Interviewer: The target is a DUF2726 domain-containing protein from Enterobacteriaceae: MTDQQINYIGFAVLAALFWYVQIYRPRKKMRDPGELTLKPVMNRDDRDMYESIRKVFPAPYILKSNVCLDDLLYSPAMENKAHFHKALRQQKVAWLVLDANHLPQLAVDYSAPGDDMKLNYLSRAGVGCCIFTPGTAIEKMEESLQEAAEALREMLNGQTTDGELPVTA

The starting minibinder is: QEYSPLFAFYFPLGGRWLIIARVRRGDKTYRITFTIDDDDDDDDKEVTVYFDDGREVRMTKKEALALVQ

A model of the two together, with the target as the first chain:
């Protein structure tokens, strides 16, 4: 066995040891993480906002939280563009109000830097959006939600009136 | 004194936005309403911002958006 063969075997052993310590052992440990406990999904502020939105948009409206734009929007032209789908998955709305037919009616979110693209996509899809400044008192948020709900109903009533005659039972 | 937004509602109207917002200046809160065109070609175009105290203030699109952002 030559000195070069011994050096090669030494490097191979070190590489195998590195793989065992850095890759194999951590992955094996993930199969048994020890005790797992439950925690509340929504914090106090999330619960307060949820209850306020539910009060303003009661049944039959449906309220979802943390909706990725990729779950909300579809573009036939961009269907095979992985970069577009990645961009949609990275953007979320904190709350989404659905009608009884499960169609999006209103997004509710908090102000953040760089939201221009999110607003543009929601606008193209025809979804209205409520944006709150973080730290706003819950009473003022609820009052503002009621104003948005009234504006939304007024817009939809205009559309419904136009289509009334053709479909009367 | 500058206005600080508390809340903004954006509703798309086929190439335009209807914007309804609550803004604070000092101890007072105002409800404002205005409409802007969705195109980005003319930030200097004037819009009328309607305050709930009855005022109608003419300003540029850029200035109006700054109230709610």
């Amino acid at each position: 066995m030559t000195d070069q063969q011994i050096n090669y075997i030494g490097f191979a052993v070190l590489a195998a040891l590195f793989w065992y310590v850095q890759i194999y052992r951590p992955r094996k440990k993930m199969r048994d993480p020890g005790e797992l406990t439950l925690k509340p999904v929504m914090n106090r502020d999330d619960r307060d906002m949820y209850e306020s939105i539910r009060k303003v948009f009661p049944a039959p409206y449906i309220l979802k939280s943390n909706v990725c734009l990729d779950d909300l929007l579809y573009s036939p032209a961009m269907e095979n563009k992985a970069h577009f789908h990645k961009a949609l998955r990275q953007q979320k709305v904190a709350w989404l109000v659905l009608d009884a037919n499960h169609l999006p009616q209103l997004a509710v979110d908090y102000s953040a830097p760089g939201d221009d693209m999110k607003l543009n996509y929601l606008s193209r899809a025809g979804v209205g959006c409520c944006i709150f400044t973080p730290g706003t008192a819950i009473e003022k948020m609820e009052e503002s939600l009621q104003e948005a709900a009234e504006a939304l109903r007024e817009m939809l009533n205009g559309q419904t009136t136009d289509g009334e005659l053709p479909v009367t039972a | 004194q500058e206005y600080s937004p508390l809340f903004a509602f954006y509703f798309p109207l086929g190439g335009r936005w209807l914007i309804i917002a609550r803004v604070r200046r000092g101890d007072k809160t105002y409800r404002i309403t205005f409409t802007i065109d969705d195109d980005d070609d003319d930030d200097d175009k004037e819009v009328t911002v309607y305050f709930d105290d009855g005022r109608e203030v003419r300003m540029t699109k850029k200035e109006a958006l700054a109230l709610v952002q």

All structures and outcomes here come from computation and interface scoring, not from experiment.

What does Y10Q/T29G do to the binder?

Designer: Computed binding goes down sharply. Tyr10, on the binder's first strand, pairs its backbone with target Cys129 and rests against Ile131, while third-strand Thr29 only grazes target Lys140. The variant cannot be placed reliably. Losing the ring is a plausible cause, but neither substitution is isolated.

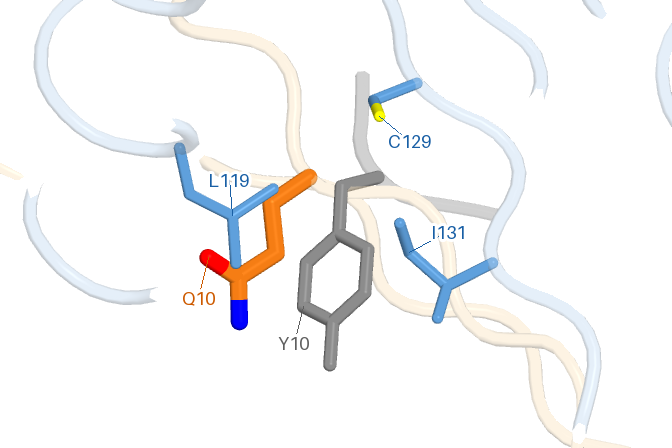
Y10Q overlaid on the earlier pose, with the old side chain gray, the new one orange, and target Leu119, Cys129 and Ile131 blue. Each close-up shows one of several predicted models, with close polar atoms joined by dashes; the text counts only contacts that most of the models share.

Interviewer: The start remains our reference, the design to beat. What about Y10F/F11D?

Designer: It is far inferior by the score, with no dependable pose. Position 10 keeps a ring, but Phe11, which lies against target Leu152 and Met155, becomes a charged residue that probably suits those nonpolar neighbors poorly.

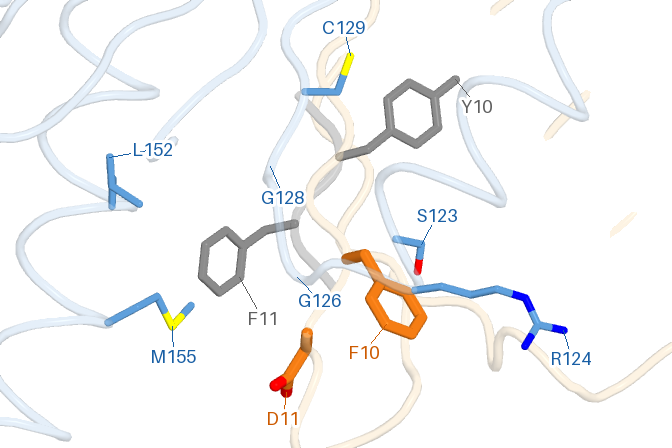
Y10F/F11D overlaid on the earlier pose, near target Cys129, Leu152 and Met155.

Interviewer: And F9Y?

Designer: Computed binding goes down. First-strand Phe9 sits among target Leu106, Cys130, Ala148 and Ala151. Tyrosine loses Ala151 and picks up Cys129 as the pose shifts, suggesting that this nonpolar patch accommodates a hydroxyl poorly.

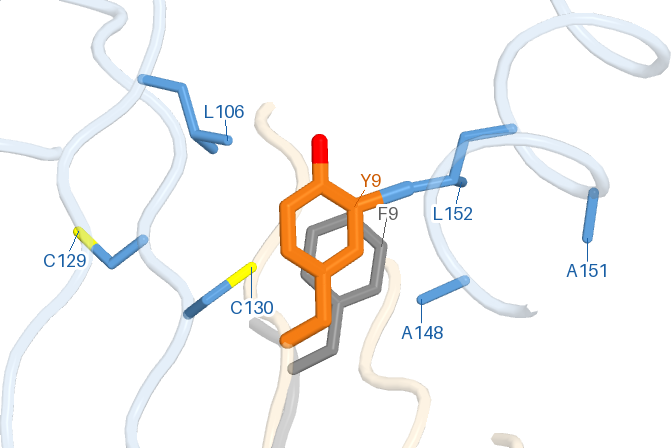
F9Y among target Leu106, Cys129, Cys130, Ala148 and Ala151.

Interviewer: How does F7L/D38Q fare?

Designer: Computed binding goes down steeply, and the placement becomes uncertain. First-strand Phe7 nestles against target Cys130, Phe132 and Ser144, whereas loop residue Asp38 merely brushes target Ser123. I suspect the lost ring, though both substitutions could contribute.

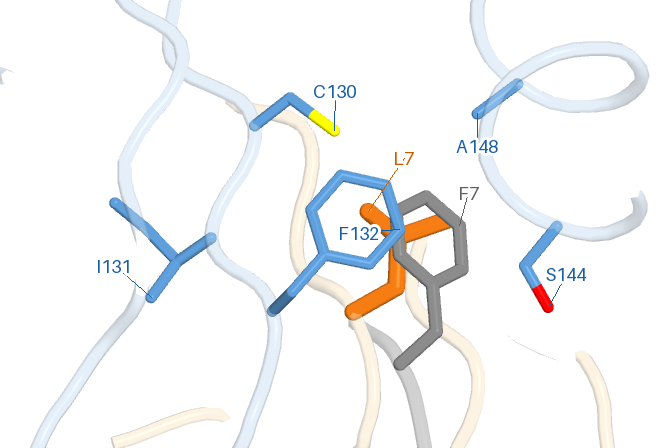
F7L beside target Cys130, Phe132 and Ser144.

Interviewer: What happens with L6D?

Designer: The score is about level, so the reference stays. Like leucine, aspartate hydrogen-bonds through its backbone to target Thr133 and Thr136, which may explain the tolerance. Binder Arg22 also gains a hydrogen bond to target Ser144.

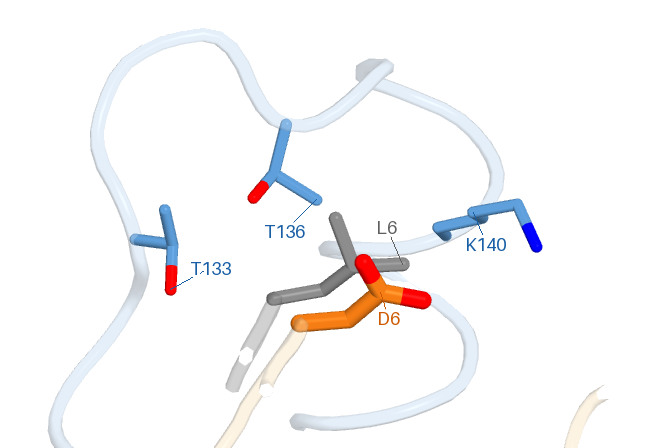
L6D near target Thr133, Thr136 and Lys140.

Interviewer: And D43P/E46L?

Designer: Computed binding is essentially unchanged, and neither is kept. Position 43 is in a loop and 46 on the fourth strand, and neither touches the target consistently before or after.

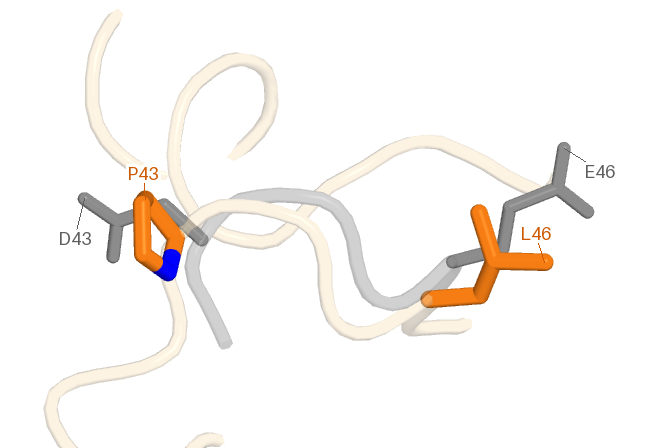
D43P/E46L, with no target residue close enough to draw.

Interviewer: What does the round with P5E show?

Designer: That variant is far inferior by the score. The backbone of Pro5 hydrogen-bonds to target Thr133, and with glutamate no trustworthy pose emerges. Proline's rigidity may hold this end of the first strand in shape.

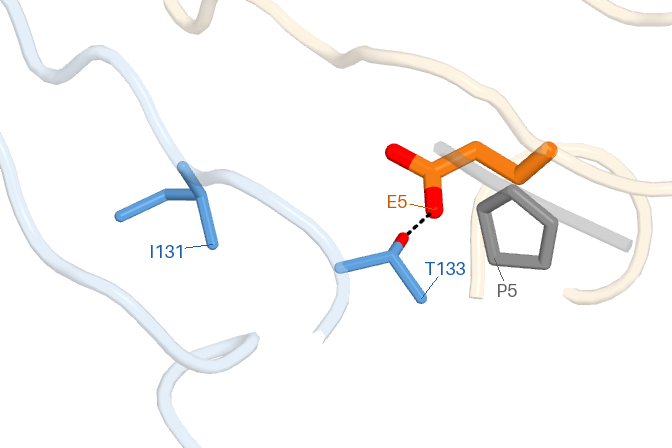
P5E beside target Ile131 and Thr133.

Interviewer: What about F7R?

Designer: Computed binding goes down heavily, and the binder finds no clear position. A flexible, charged side chain is probably a poor replacement for the ring against target Cys130 and Phe132.

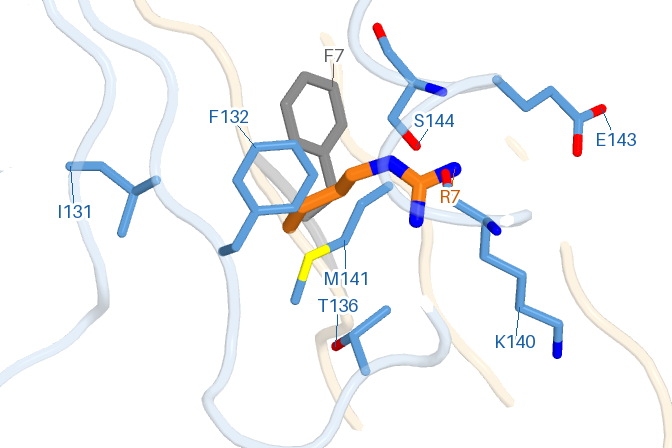
F7R overlaid on the earlier pose, near target Phe132, Lys140 and Ser144.

Interviewer: And W17K?

Designer: It roughly ties with the reference and is not adopted. Second-strand Trp17 leans on target Ser123, while lysine hydrogen-bonds to Asn120 instead. Binder Gln69 also gains a hydrogen bond to target Asp116, so polar contacts may offset the lost packing.

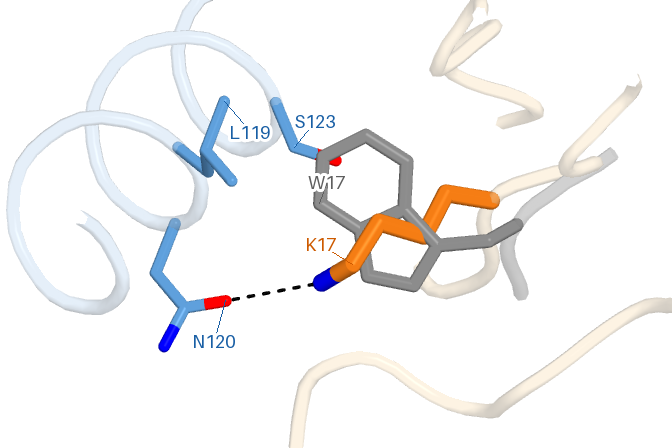
W17K near target Leu119, Asn120 and Ser123.

Interviewer: How about F9T/F11G?

Designer: By the score it is greatly inferior, and its pose is unresolved. One lost ring faces target Leu106, Cys130, Ala148 and Ala151 in the reference, the other Leu152 and Met155. Threonine and glycine presumably cannot cover that hydrophobic surface.

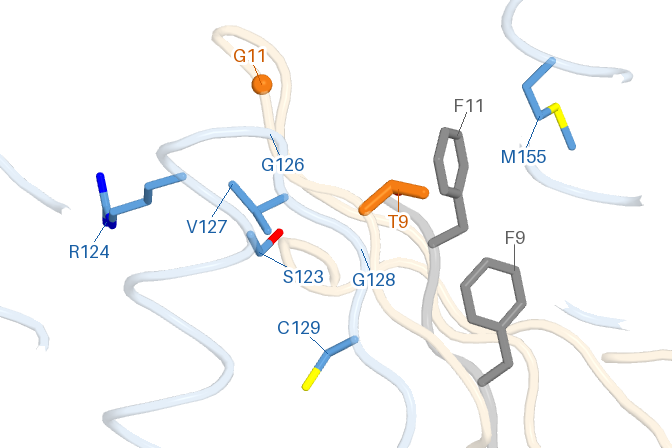
F9T/F11G overlaid on the earlier pose, near target Gly128, Cys129 and Met155.

Interviewer: What comes of F7M/A8W?

Designer: Computed binding goes down a long way. Methionine replaces the ring beside target Phe132, and tryptophan adds bulk where Ala8 pairs its backbone with target Ile131. Either could disturb the fit, and there is no reliable pose to consult.

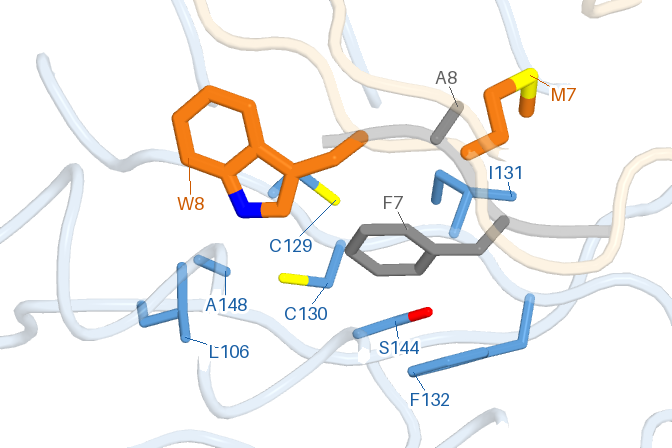
F7M/A8W overlaid on the earlier pose, near target Cys130, Ile131 and Phe132.

Interviewer: And F7L/R22H?

Designer: It is inferior by the score, again with uncertain placement. Besides removing the Phe7 ring, it replaces second-strand Arg22, which forms salt bridges with target Glu143 and Glu147. Histidine, shorter and mostly neutral, is unlikely to match those, though its share of the loss is unknown.

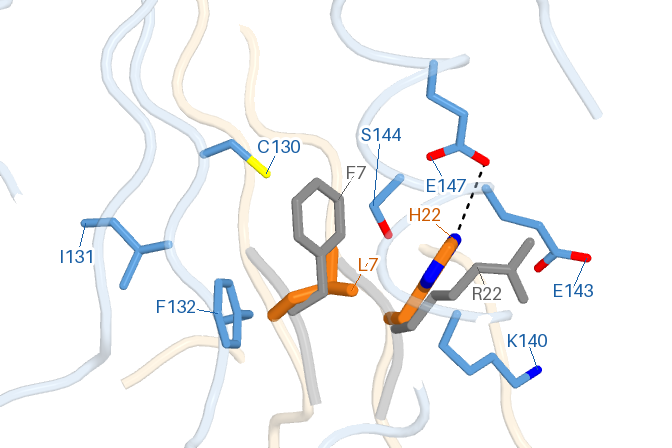
F7L/R22H near target Phe132, Glu143 and Glu147.

Interviewer: What does P12T/L18S do?

Designer: Computed binding holds about steady, leaving the reference in place. First-strand Pro12 touches target Ser123, Gly126 and Val127, and threonine keeps only Ser123. On the second strand, serine gives up Leu18's contact with target Met155. Binder Phe9 gains target Gly128, while binder Phe11 loses target Leu152. The contacts don't explain why these losses cost so little.

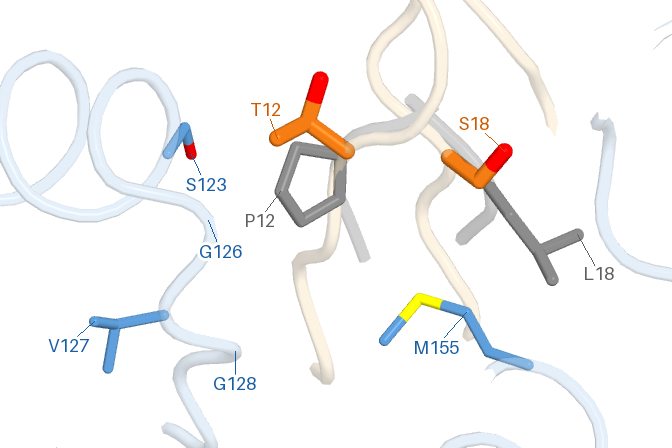
P12T/L18S near target Ser123, Gly126, Val127 and Met155.

Interviewer: And F7Y/F9L?

Designer: Computed binding goes down. Tyr7 keeps target Phe132 and Ser144 and hydrogen-bonds to Glu147, but loses Cys130. Leu9 keeps target Cys130 and Ala148 and meets Glu147, but loses Leu106 and Ala151. The new hydrogen bond apparently fails to repay the lost nonpolar packing.

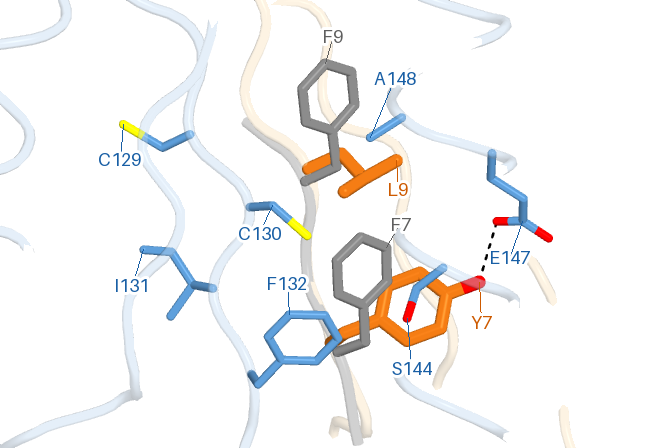
F7Y/F9L near target Cys130, Phe132, Glu147 and Ala148.

Interviewer: How does P12F fare?

Designer: It is superior by the score and becomes the reference. Phe12 keeps target Ser123 and trades Gly126 and Val127 for Arg124, which also gains a salt bridge with binder Asp38. Binder Phe9 exchanges target Cys130 for Gly128. An aromatic ring can lie favorably along arginine, so that packing and the salt bridge plausibly account for the gain.

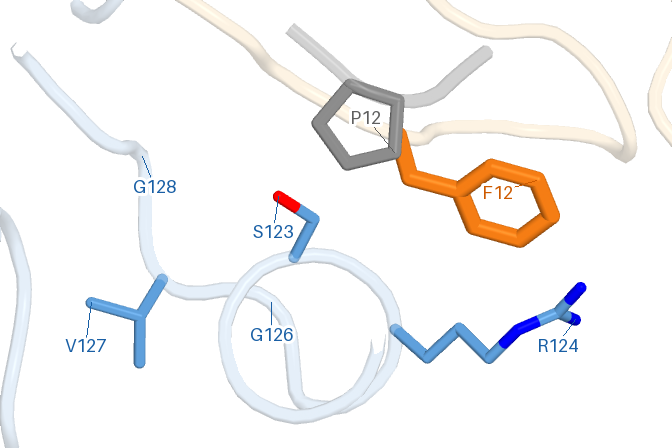
P12F beside target Ser123, Arg124, Gly126 and Val127.

Interviewer: With Phe12 carried forward, what about L6Y/L13R?

Designer: Computed binding goes up, and both substitutions join the reference. Tyr6 retains the backbone pairing with target Thr133 and, in place of the hydrogen bond to Thr136, lies against Thr136 and Lys140. Further along the strand, Leu13's packing against target Met155 gives way to a hydrogen bond from Arg13 to that residue's backbone. Either substitution could drive the gain. It comes despite binder Arg24 nearing the like-charged target Lys140, and binder Arg22 losing its packing against target Glu143.

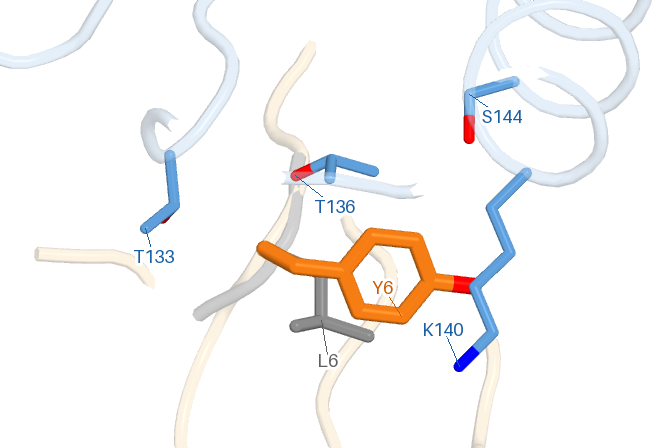
L6Y beside target Thr133, Thr136 and Lys140.

Interviewer: From there, what does Y6L/I20R do?

Designer: The result is inferior by the score. Leu6 recovers the backbone bond to target Thr136 but lacks tyrosine's packing. Second-strand Ile20 only skims target Glu147 and Ala151, and arginine is similarly marginal near Ala151, Glu154 and Pro166. Binder Arg22 gains a hydrogen bond to target Ser144, and binder Arg24 no longer crowds target Lys140. The loss hints that Tyr6 matters, but I20R could also be responsible.

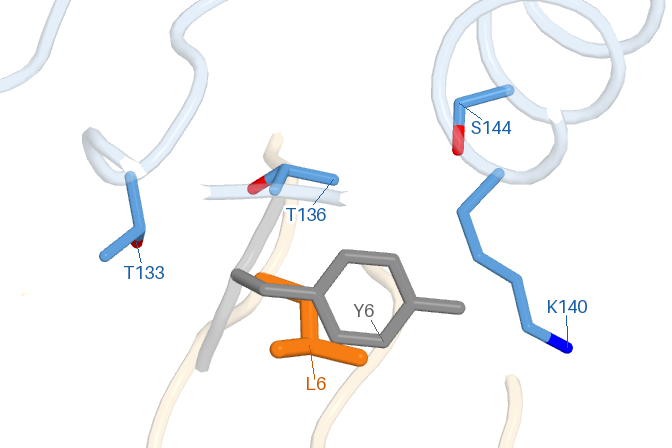
Y6L beside target Thr133, Thr136 and Lys140.

Interviewer: Which design is best overall?

Designer: The one carrying L6Y/P12F/L13R, which is far superior to the start by the score and has a confidently predicted interface: QEYSPYFAFYFFRGGRWLIIARVRRGDKTYRITFTIDDDDDDDDKEVTVYFDDGREVRMTKKEALALVQ

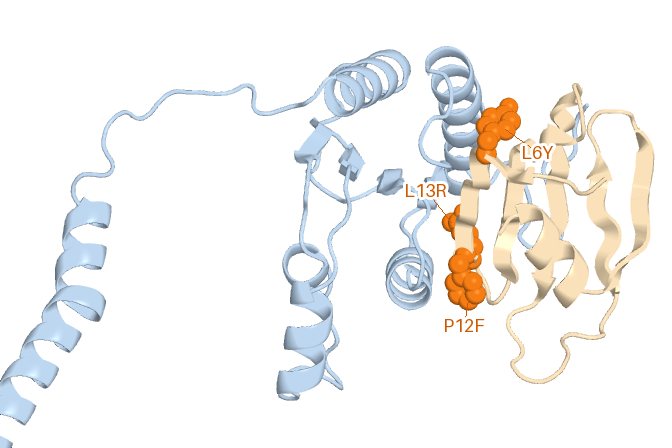
The final complex, with the target pale blue, the binder pale orange and the L6Y/P12F/L13R side chains as orange spheres.

Interviewer: So what does this target want from a binder?

Designer: The predictions favor a strand whose positions 6, 8 and 10 pair backbone to backbone with target Thr133, Ile131 and Cys129. Along it, they favor proline at 5 and phenylalanines at 7, 9 and 11, covering the hydrophobic surface around target Phe132, Leu106, Ala148 and Met155. Another phenylalanine at 12 reaches target Arg124, and binder Tyr6 and Arg13 are favored as a pair.

Keeping Ala8 small, Tyr10 aromatic and Arg22 positive opposite the target's glutamates looks prudent, although these, like Phe11, change only alongside other positions. The predictions argue against glutamate at 5, arginine at 7, tyrosine at 9, and stripping the rings from the middle of the strand.